A phenylalanine sits on a helix of our target, a bacterial HicB family antitoxin, with a methionine one turn away and a strand running alongside. This is the surface our nanobody faces. All structures and binding outcomes here are predictions, with no affinity measurements behind them.

Here is the target: MNTMTLDGFTAIITYDPDKDWFRGVIQGLNGTADFHGRSPEELRREFKASLDFFRAMCEKHGRPVRKPASGKFMVLMSPELHELAATAAQAEGTSLNALVERAIRHELSGH

And here is the starting nanobody: QVQLVESGGGSAQPGGSLRLSCAVSGSISNVEIVGWFRQAPGKQRELVARIDIESGDTNYADSVKGRFTISRDNGWNTVYLQSNSLKPEDSAVYYCNVYLYFAESGAVLSYWGQGTQVTVSS

Structure prediction before any mutation:
């Protein structure tokens, strides 16, 4: 996965074969914003321009810039894995929610 | 969604003038900013001029101030770049760029035209 960072925001970079250029999509926004460029330097400039415009629109319209996370989401998994995870949580004296959160934190810190 | 059609490029003598046009069609009510950029061979694409559609506020690169004027028609689905006192260093492909904003979703989209060549001889 090709990424670029600016001011604590991450953009995912993908190649557009129809235009022979790259598209960046900024993550974590309370909305969406993209940008385009043909070189890393152009992409960095366009990333800044798109993010600055997004921030200006957020200010104009009274919107927070970052997407709020509720802390709640649904996870779908195989019945077998679900049973194993629930059993492991019980054996440890914790909730399934706590086990999943710990596993996610571990995965994110190992990168 | 919008479509951009650039026109008005071509050849000019030093000191001459060209008027570039960017016709913007489609969902034009959400267009917030229209800009002109240019790219010469071996150089990075650079901002030339931009206009805020609602306010009419303009911004120019230092290299074109006093020589180029960005404007819009009354229906503002066409944006112009009047390019006066042209110099050989103004030779480039000129691109139209728009930013749209959708207040309900917070979506920002940008679109680029295919470009129009400006060549200033000598």
């Amino acid at each position: 996965m090709n990424t670029m960072t600016l001011d604590g925001f991450t953009a995912i970079i993908t190649y557009d074969p129809d235009k022979d250029w790259f598209r960046g999509v900024i993550q974590g926004l309370n909305g969406t914003a993209d940008f385009h460029g043909r070189s890393p330097e152009e992409l960095r400039r366009e990333f800044k321009a798109s993010l600055d415009f997004f921030r200006a629109m957020c200010e104009k319209h009274g919107r927070p810039v970052r997407k709020p996370a509720s802390g709640k989401f649904m996870v779908l998994m195989s019945p077998e894995l679900h049973e194993l995870a629930a059993t492991a949580a019980q054996a440890e004296g914790t909730s399934l929610n706590a086990l999943v959160e710990r596993a996610i934190r571990h995965e994110l810190s190992g990168h | 969604q919008v479509q951009l059609v650039e026109s008005g490029g071509g050849s000019a003598q030093p000191g001459g003038s060209l008027r570039l046009s960017c016709a913007v069609s489609g969902s034009i009510s959400n267009v917030e900013i229209v800009g002109w950029f240019r790219q010469a061979p071996g150089k990075q694409r650079e901002l030339v001029a931009r206009i805020d559609i609602e306010s009419g506020d303009t911004n120019y690169a230092d290299s074109v101030k006093g020589r180029f004027t960005i404007s819009r028609d009354n229906g503002w689905n066409t944006v112009y770049l009047q390019s006066n006192s042209l110099k050989p260093e103004d030779s480039a492909v000129y691109y139209c760029n728009v930013y749209l904003y959708f207040a309900e979703s917070g979506a920002v989209l940008s679109y680029w035209g295919q470009g129009t060549q400006v060549t200033v001889s000598s």

We number each chain sequentially, without an antibody numbering scheme. That phenylalanine is the target's F53, and the nanobody meets it with E32 and I33 of CDR1 and Y99, Y101 and V108 of CDR3. Each design mutates the best sequence so far, which we call the parent sequence, and is compared with it.

We begin in CDR3 with G106V and L109S, and predicted binding is reduced. The binder's G106 makes a backbone hydrogen bond with target T32, while L109 only grazes target D34. The mutant has no reliable pose. Valine may restrict a backbone that needs glycine's flexibility, but we cannot separate the two mutations.

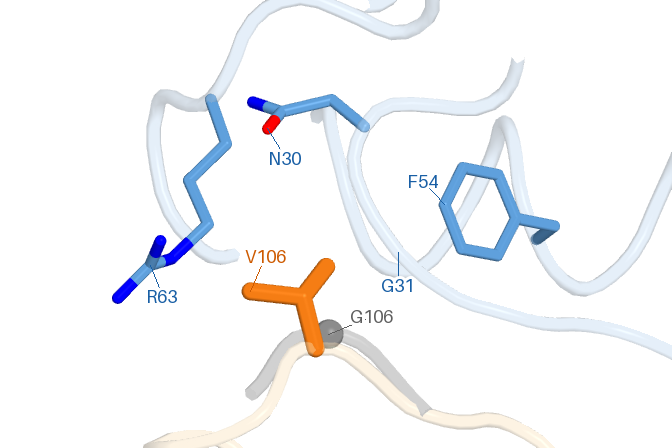
G106V near target N30, G31, F54 and R63, with the old side chain gray, the new one orange and target residues blue. Each close-up shows one of several predicted models, with close polar atoms joined by dashes; the discussion ignores those that don't recur across predictions.

With S105D and A107H, also in CDR3, predicted binding is essentially unchanged. Histidine adds a hydrogen bond to target T32, and aspartate, like the serine before it, only brushes the target. An extra bond at this margin apparently buys little, and we keep the parent sequence.

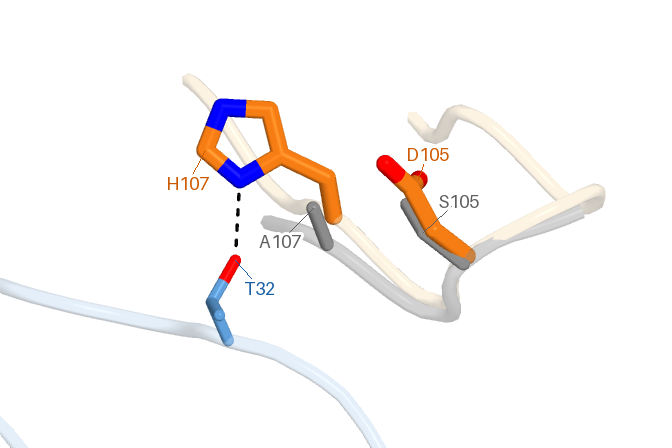
S105D and A107H beside target T32.

E32D, in CDR1, is predicted to destabilize the complex. The glutamate lies against target F53 and M57 and forms a salt bridge with K60. Aspartate keeps the charge but is one carbon shorter, and the pose becomes uncertain, which suggests that reach matters here.

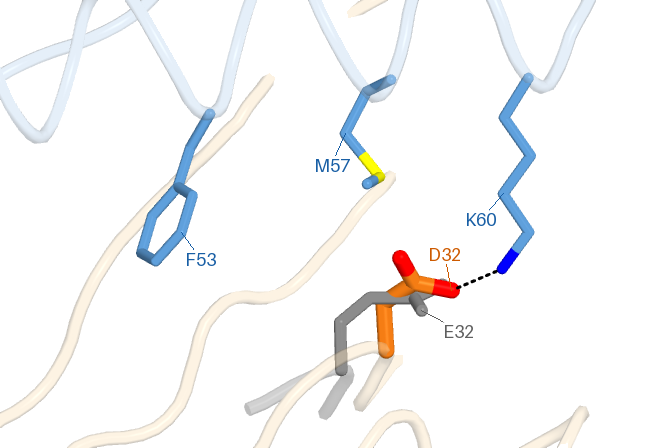
E32D with target F53, M57 and K60.

In CDR2, E54Y reduces predicted binding. This glutamate also pairs with target K60. Tyrosine offers no negative charge in its place, and no dependable pose emerges, so the lysine seems to prefer an acidic partner at this position.

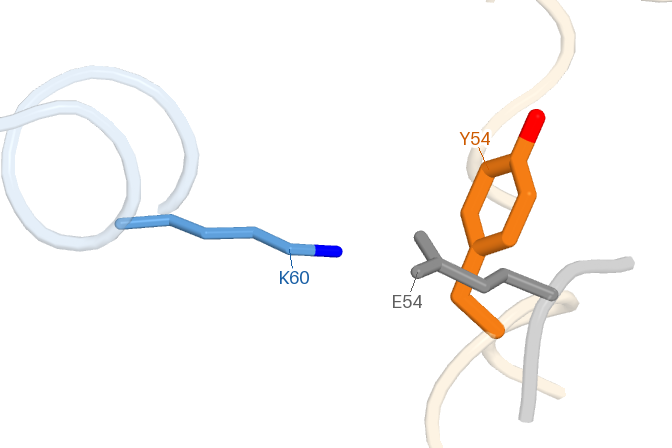
E54Y beside target K60.

Now take E32Y with Y101W: predicted binding is improved. Y32 gives up the salt bridge to target K60 but still covers F53 and M57. W101 keeps the old contacts with target F53, M57 and H61 and extends to F54. Nearby, binder Y99, V108 and S110 gain hydrogen bonds to target E46, D34 and H36, respectively. Broader aromatic surfaces plausibly suit this nonpolar patch, though neither mutation can claim the credit alone. Both enter the parent sequence.

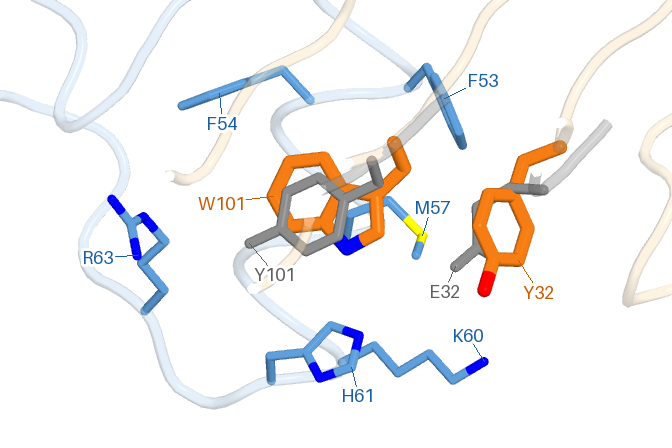
E32Y and Y101W with target F53, F54, M57, K60, H61 and R63.

Y32E with I33L is predicted to destabilize the complex. The salt bridge to target K60 returns, and leucine touches F53 as isoleucine did. But binder Y99 loses its contacts with target E46 and S50, and V108 its backbone bond to D34. Recovering the charge pair evidently does not make up for the other changes.

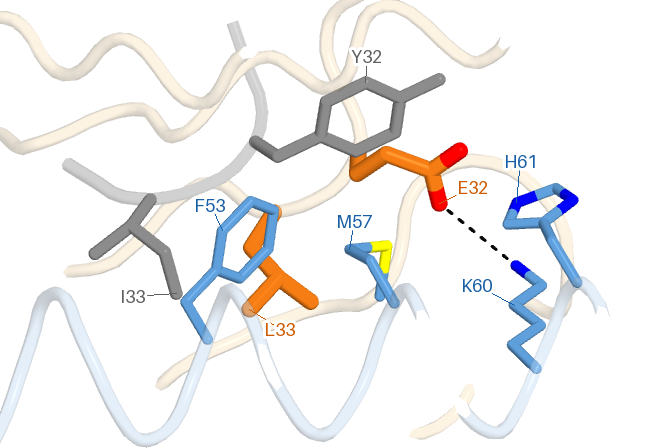
Y32E and I33L with target F53, M57, K60 and H61.

Back in CDR3, V108W reduces predicted binding. Valine rests against target A33, F53 and F54, with its backbone bonded to T32 and D34. With tryptophan the nanobody adopts a different pose, in which this side chain meets F54 and H61 and the D34 bond is gone. The ring is probably too large for the space.

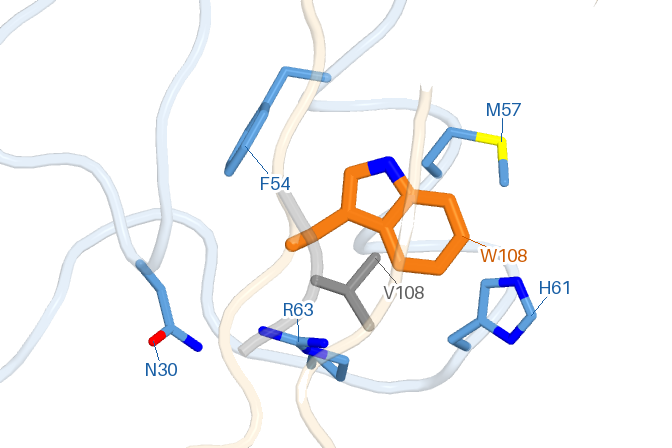
V108W with target N30, F54, M57, H61 and R63, the old binder laid onto the new pose.

Predicted binding also falls with S110E. This CDR3 serine hydrogen-bonds to target D34 and H36. Glutamate retains bonding to H36 and a backbone bond to D34, but brings its negative charge close to target E46, a likely source of repulsion.

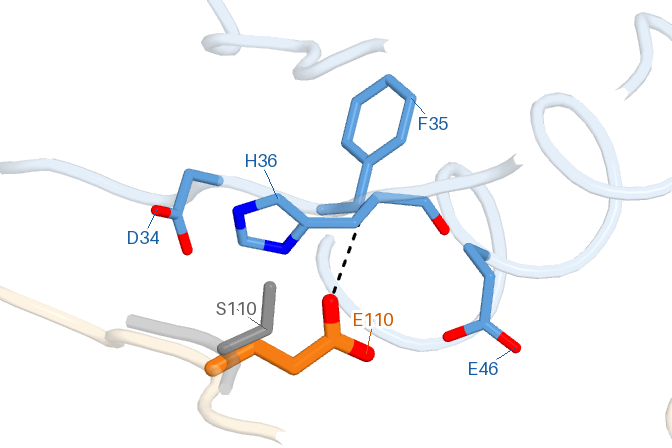
S110E with target D34, F35, H36 and E46.

V108S leaves predicted binding about the same. Serine loses the contact with target F54 but still touches A33 and F53 and preserves the backbone bonds to T32 and D34. Set beside tryptophan, this suggests that fitting along the strand matters more than being hydrophobic. The parent sequence keeps valine.

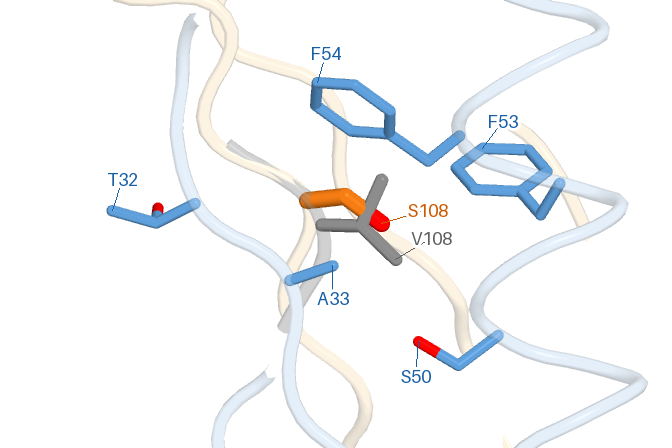
V108S with target T32, A33, S50, F53 and F54.

S110Y is predicted to destabilize the complex. Serine's hydrogen bonds to target D34 and H36 disappear, and tyrosine merely skims H36 and E46. Binder V108 loses its backbone bond to D34 too. Tyrosine has a hydroxyl, but presumably holds it too far out to replace serine's.

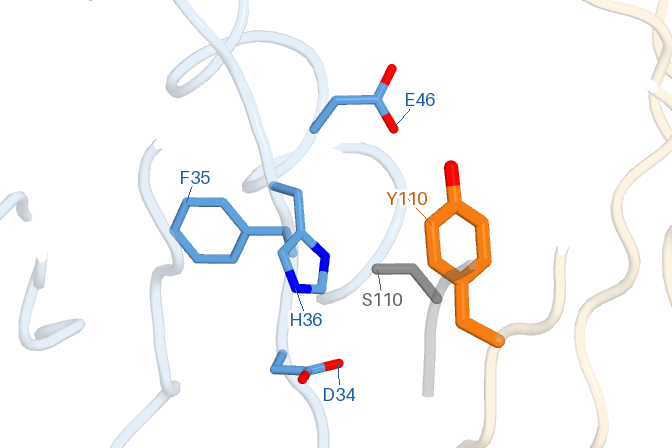
S110Y with target D34, F35, H36 and E46.

Combine L109Y with S110Y, and predicted binding is sharply reduced. The leucine has only glancing contact with target T32 and D34, and the serine supplies the hydrogen bonds we just saw. No reliable pose remains. The drop exceeds that of S110Y alone, so the second ring probably adds to the disruption.

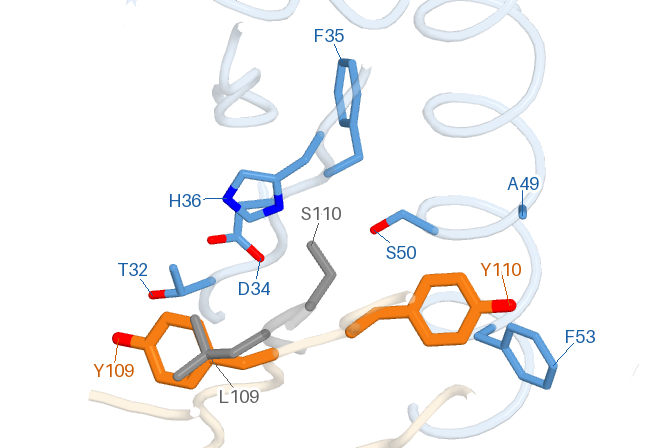
L109Y and S110Y with target T32, D34, F35, H36, A49, S50 and F53.

I33G with Y99K is predicted to destabilize the complex greatly. Both original side chains lean on target F53, and Y99 also touches S50 and bonds to E46. The mutant's placement is uncertain, plausibly because so much nonpolar cover for F53 goes at once.

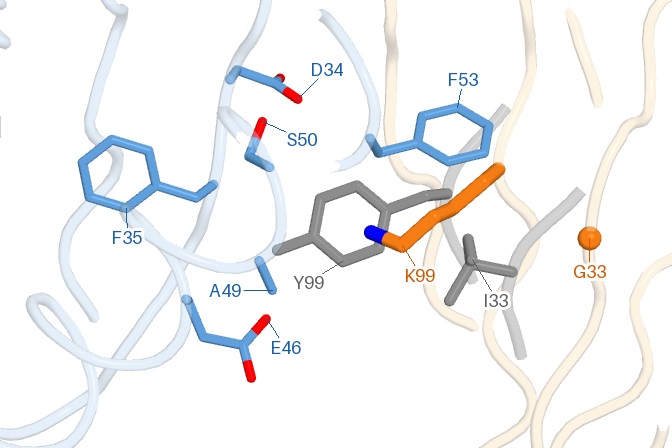
I33G and Y99K with target D34, F35, E46, A49, S50 and F53.

For Y99G with A103Y, predicted binding drops steeply. Glycine removes the ring that spans target E46, S50 and F53, while the new tyrosine replaces a CDR3 alanine that hardly reaches target R63. Without a trustworthy pose, the missing ring is only our leading suspect.

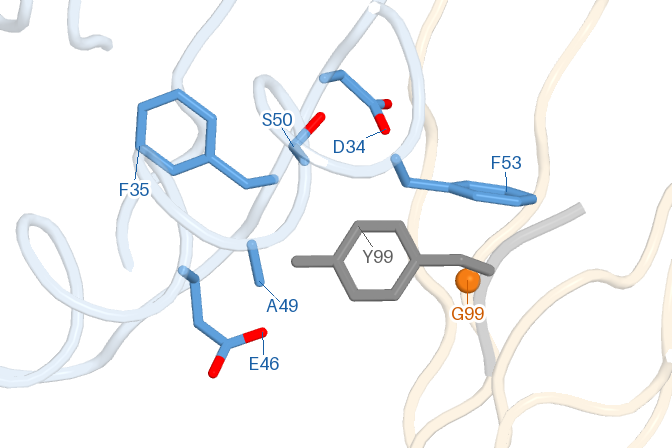
Y99G with target D34, F35, E46, A49, S50 and F53, the variant laid onto the earlier design's pose.

Pairing Y99G with G106S likewise brings a large reduction in predicted binding. The same ring is gone, and serine replaces the glycine bonded to target T32. Again the pose is unresolved. The shared mutation points toward Y99, although we never see it changed alone.

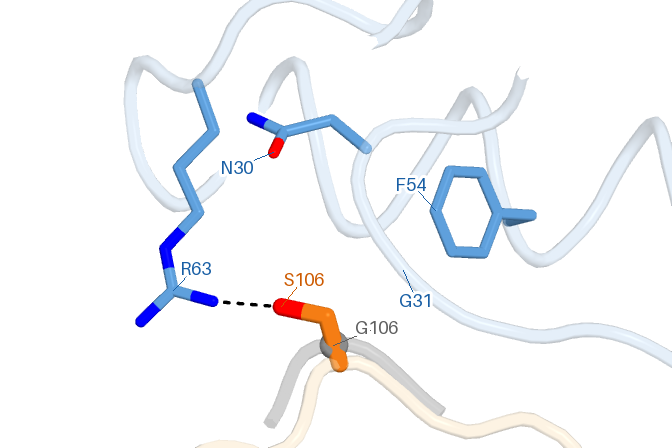
G106S near target N30, G31, F54 and R63.

V108I and S110R together are predicted to destabilize the complex strongly. Isoleucine keeps valine's nonpolar contacts but loses the backbone bond to target D34. Arginine forms a salt bridge with target E46, yet gives up serine's bonds to D34 and H36. Alignment along the strand seems worth more than that new charge pair.

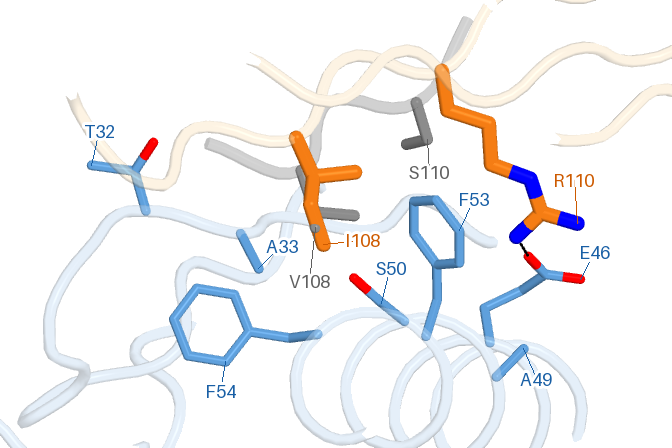
V108I and S110R with target T32, A33, E46, A49, S50, F53 and F54.

With E54G and V108E, predicted binding is much reduced. One mutation removes the salt bridge to target K60; the other puts a charge where valine meets target A33, F53 and F54. Either could be costly, and no convincing pose is available to tell us which.

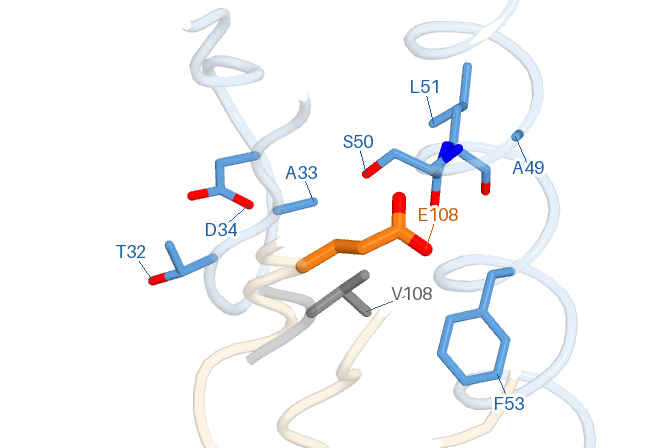
V108E with target T32, A33, D34, A49, S50, L51 and F53, the variant laid onto the earlier design's pose.

V31I, in CDR1, is predicted to stabilize the complex markedly. Neither side chain makes steady contact with the target, so direct contacts do not explain this. Elsewhere, binder Y32 gains a hydrogen bond to the backbone of target F53, and binder R50 settles against that ring. W101 leaves target F53 and F54 and bonds to H61. Perhaps the extra carbon adjusts how the loops sit. I31 joins the parent sequence.

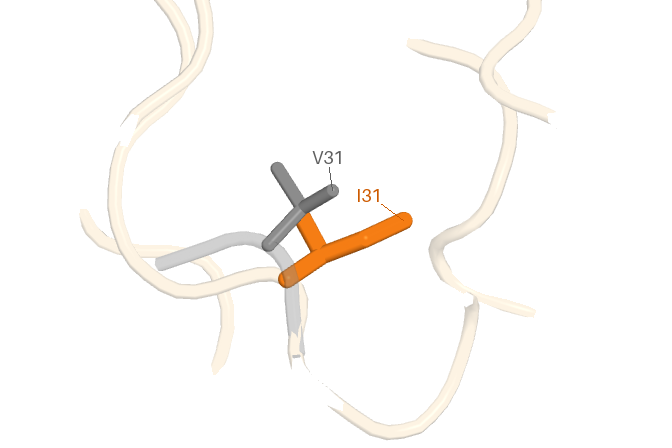
V31I, with no target residue close enough to be drawn.

Next door, Y32N greatly reduces predicted binding. Asparagine still touches target F53, but loses both the bond to its backbone and the contact with M57. Binder R50 comes off F53 as W101 returns to it. Like aspartate earlier, asparagine appears too short for this position.

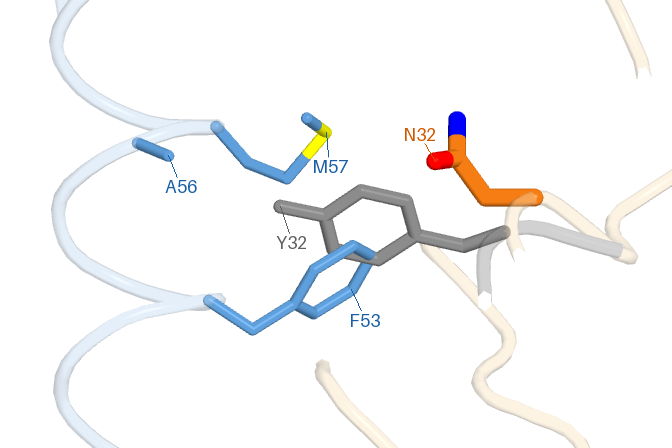
Y32N with target F53, A56 and M57.

Y99K with W101F is predicted to destabilize the complex substantially. Lysine makes a salt bridge with target E46 and touches A49 and F53, but loses S50. Phenylalanine contacts target F53, M57 and H61, yet lacks tryptophan's hydrogen bond to H61 and its reach to R63. The original rings probably fit better, though their contributions cannot be separated.

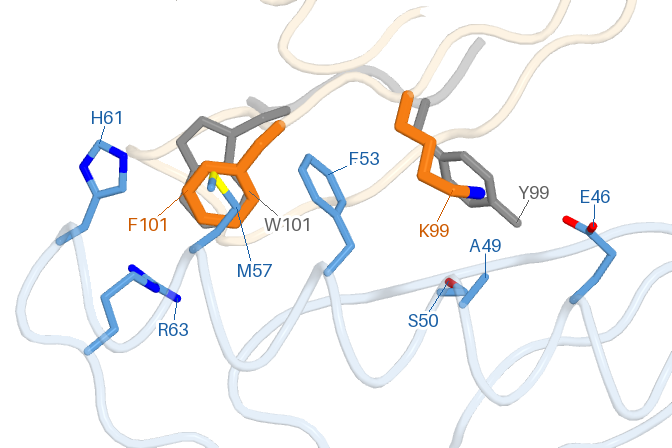
Y99K and W101F with target E46, A49, S50, F53, M57, H61 and R63.

Our best design therefore carries V31I, E32Y and Y101W. Its modelled interface is confident, and its predicted binding is greatly improved over the start.

Here is its sequence: QVQLVESGGGSAQPGGSLRLSCAVSGSISNIYIVGWFRQAPGKQRELVARIDIESGDTNYADSVKGRFTISRDNGWNTVYLQSNSLKPEDSAVYYCNVYLWFAESGAVLSYWGQGTQVTVSS

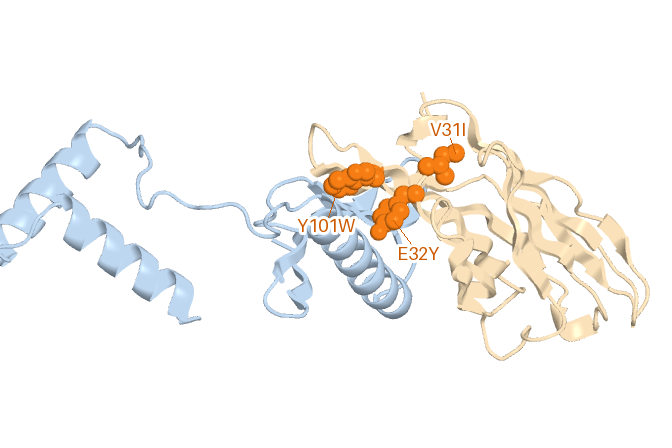
The whole final complex, with the target pale blue, the binder pale orange and side chains that differ from the start as orange spheres.

So what does this target want? The predictions favor aromatic cover along its helix: binder Y32 over F53 and M57, Y99 between E46 and F53, and W101 against M57 and H61, with I33 also on F53. They favor isoleucine over valine at binder position 31, apparently for indirect reasons, and the acidic E54 opposite target K60.

Along the target's strand, they favor backbone pairing and small side chains: binder G106 at T32, valine or serine at 108 beside T32 and D34, and S110 bonding to D34 and H36. They argue against short polar residues at binder position 32, losing the ring at 99, a bulky ring at 108, and large or charged residues at 110. Above all, they caution against trading a close fit around target F53 or along the strand for a salt bridge.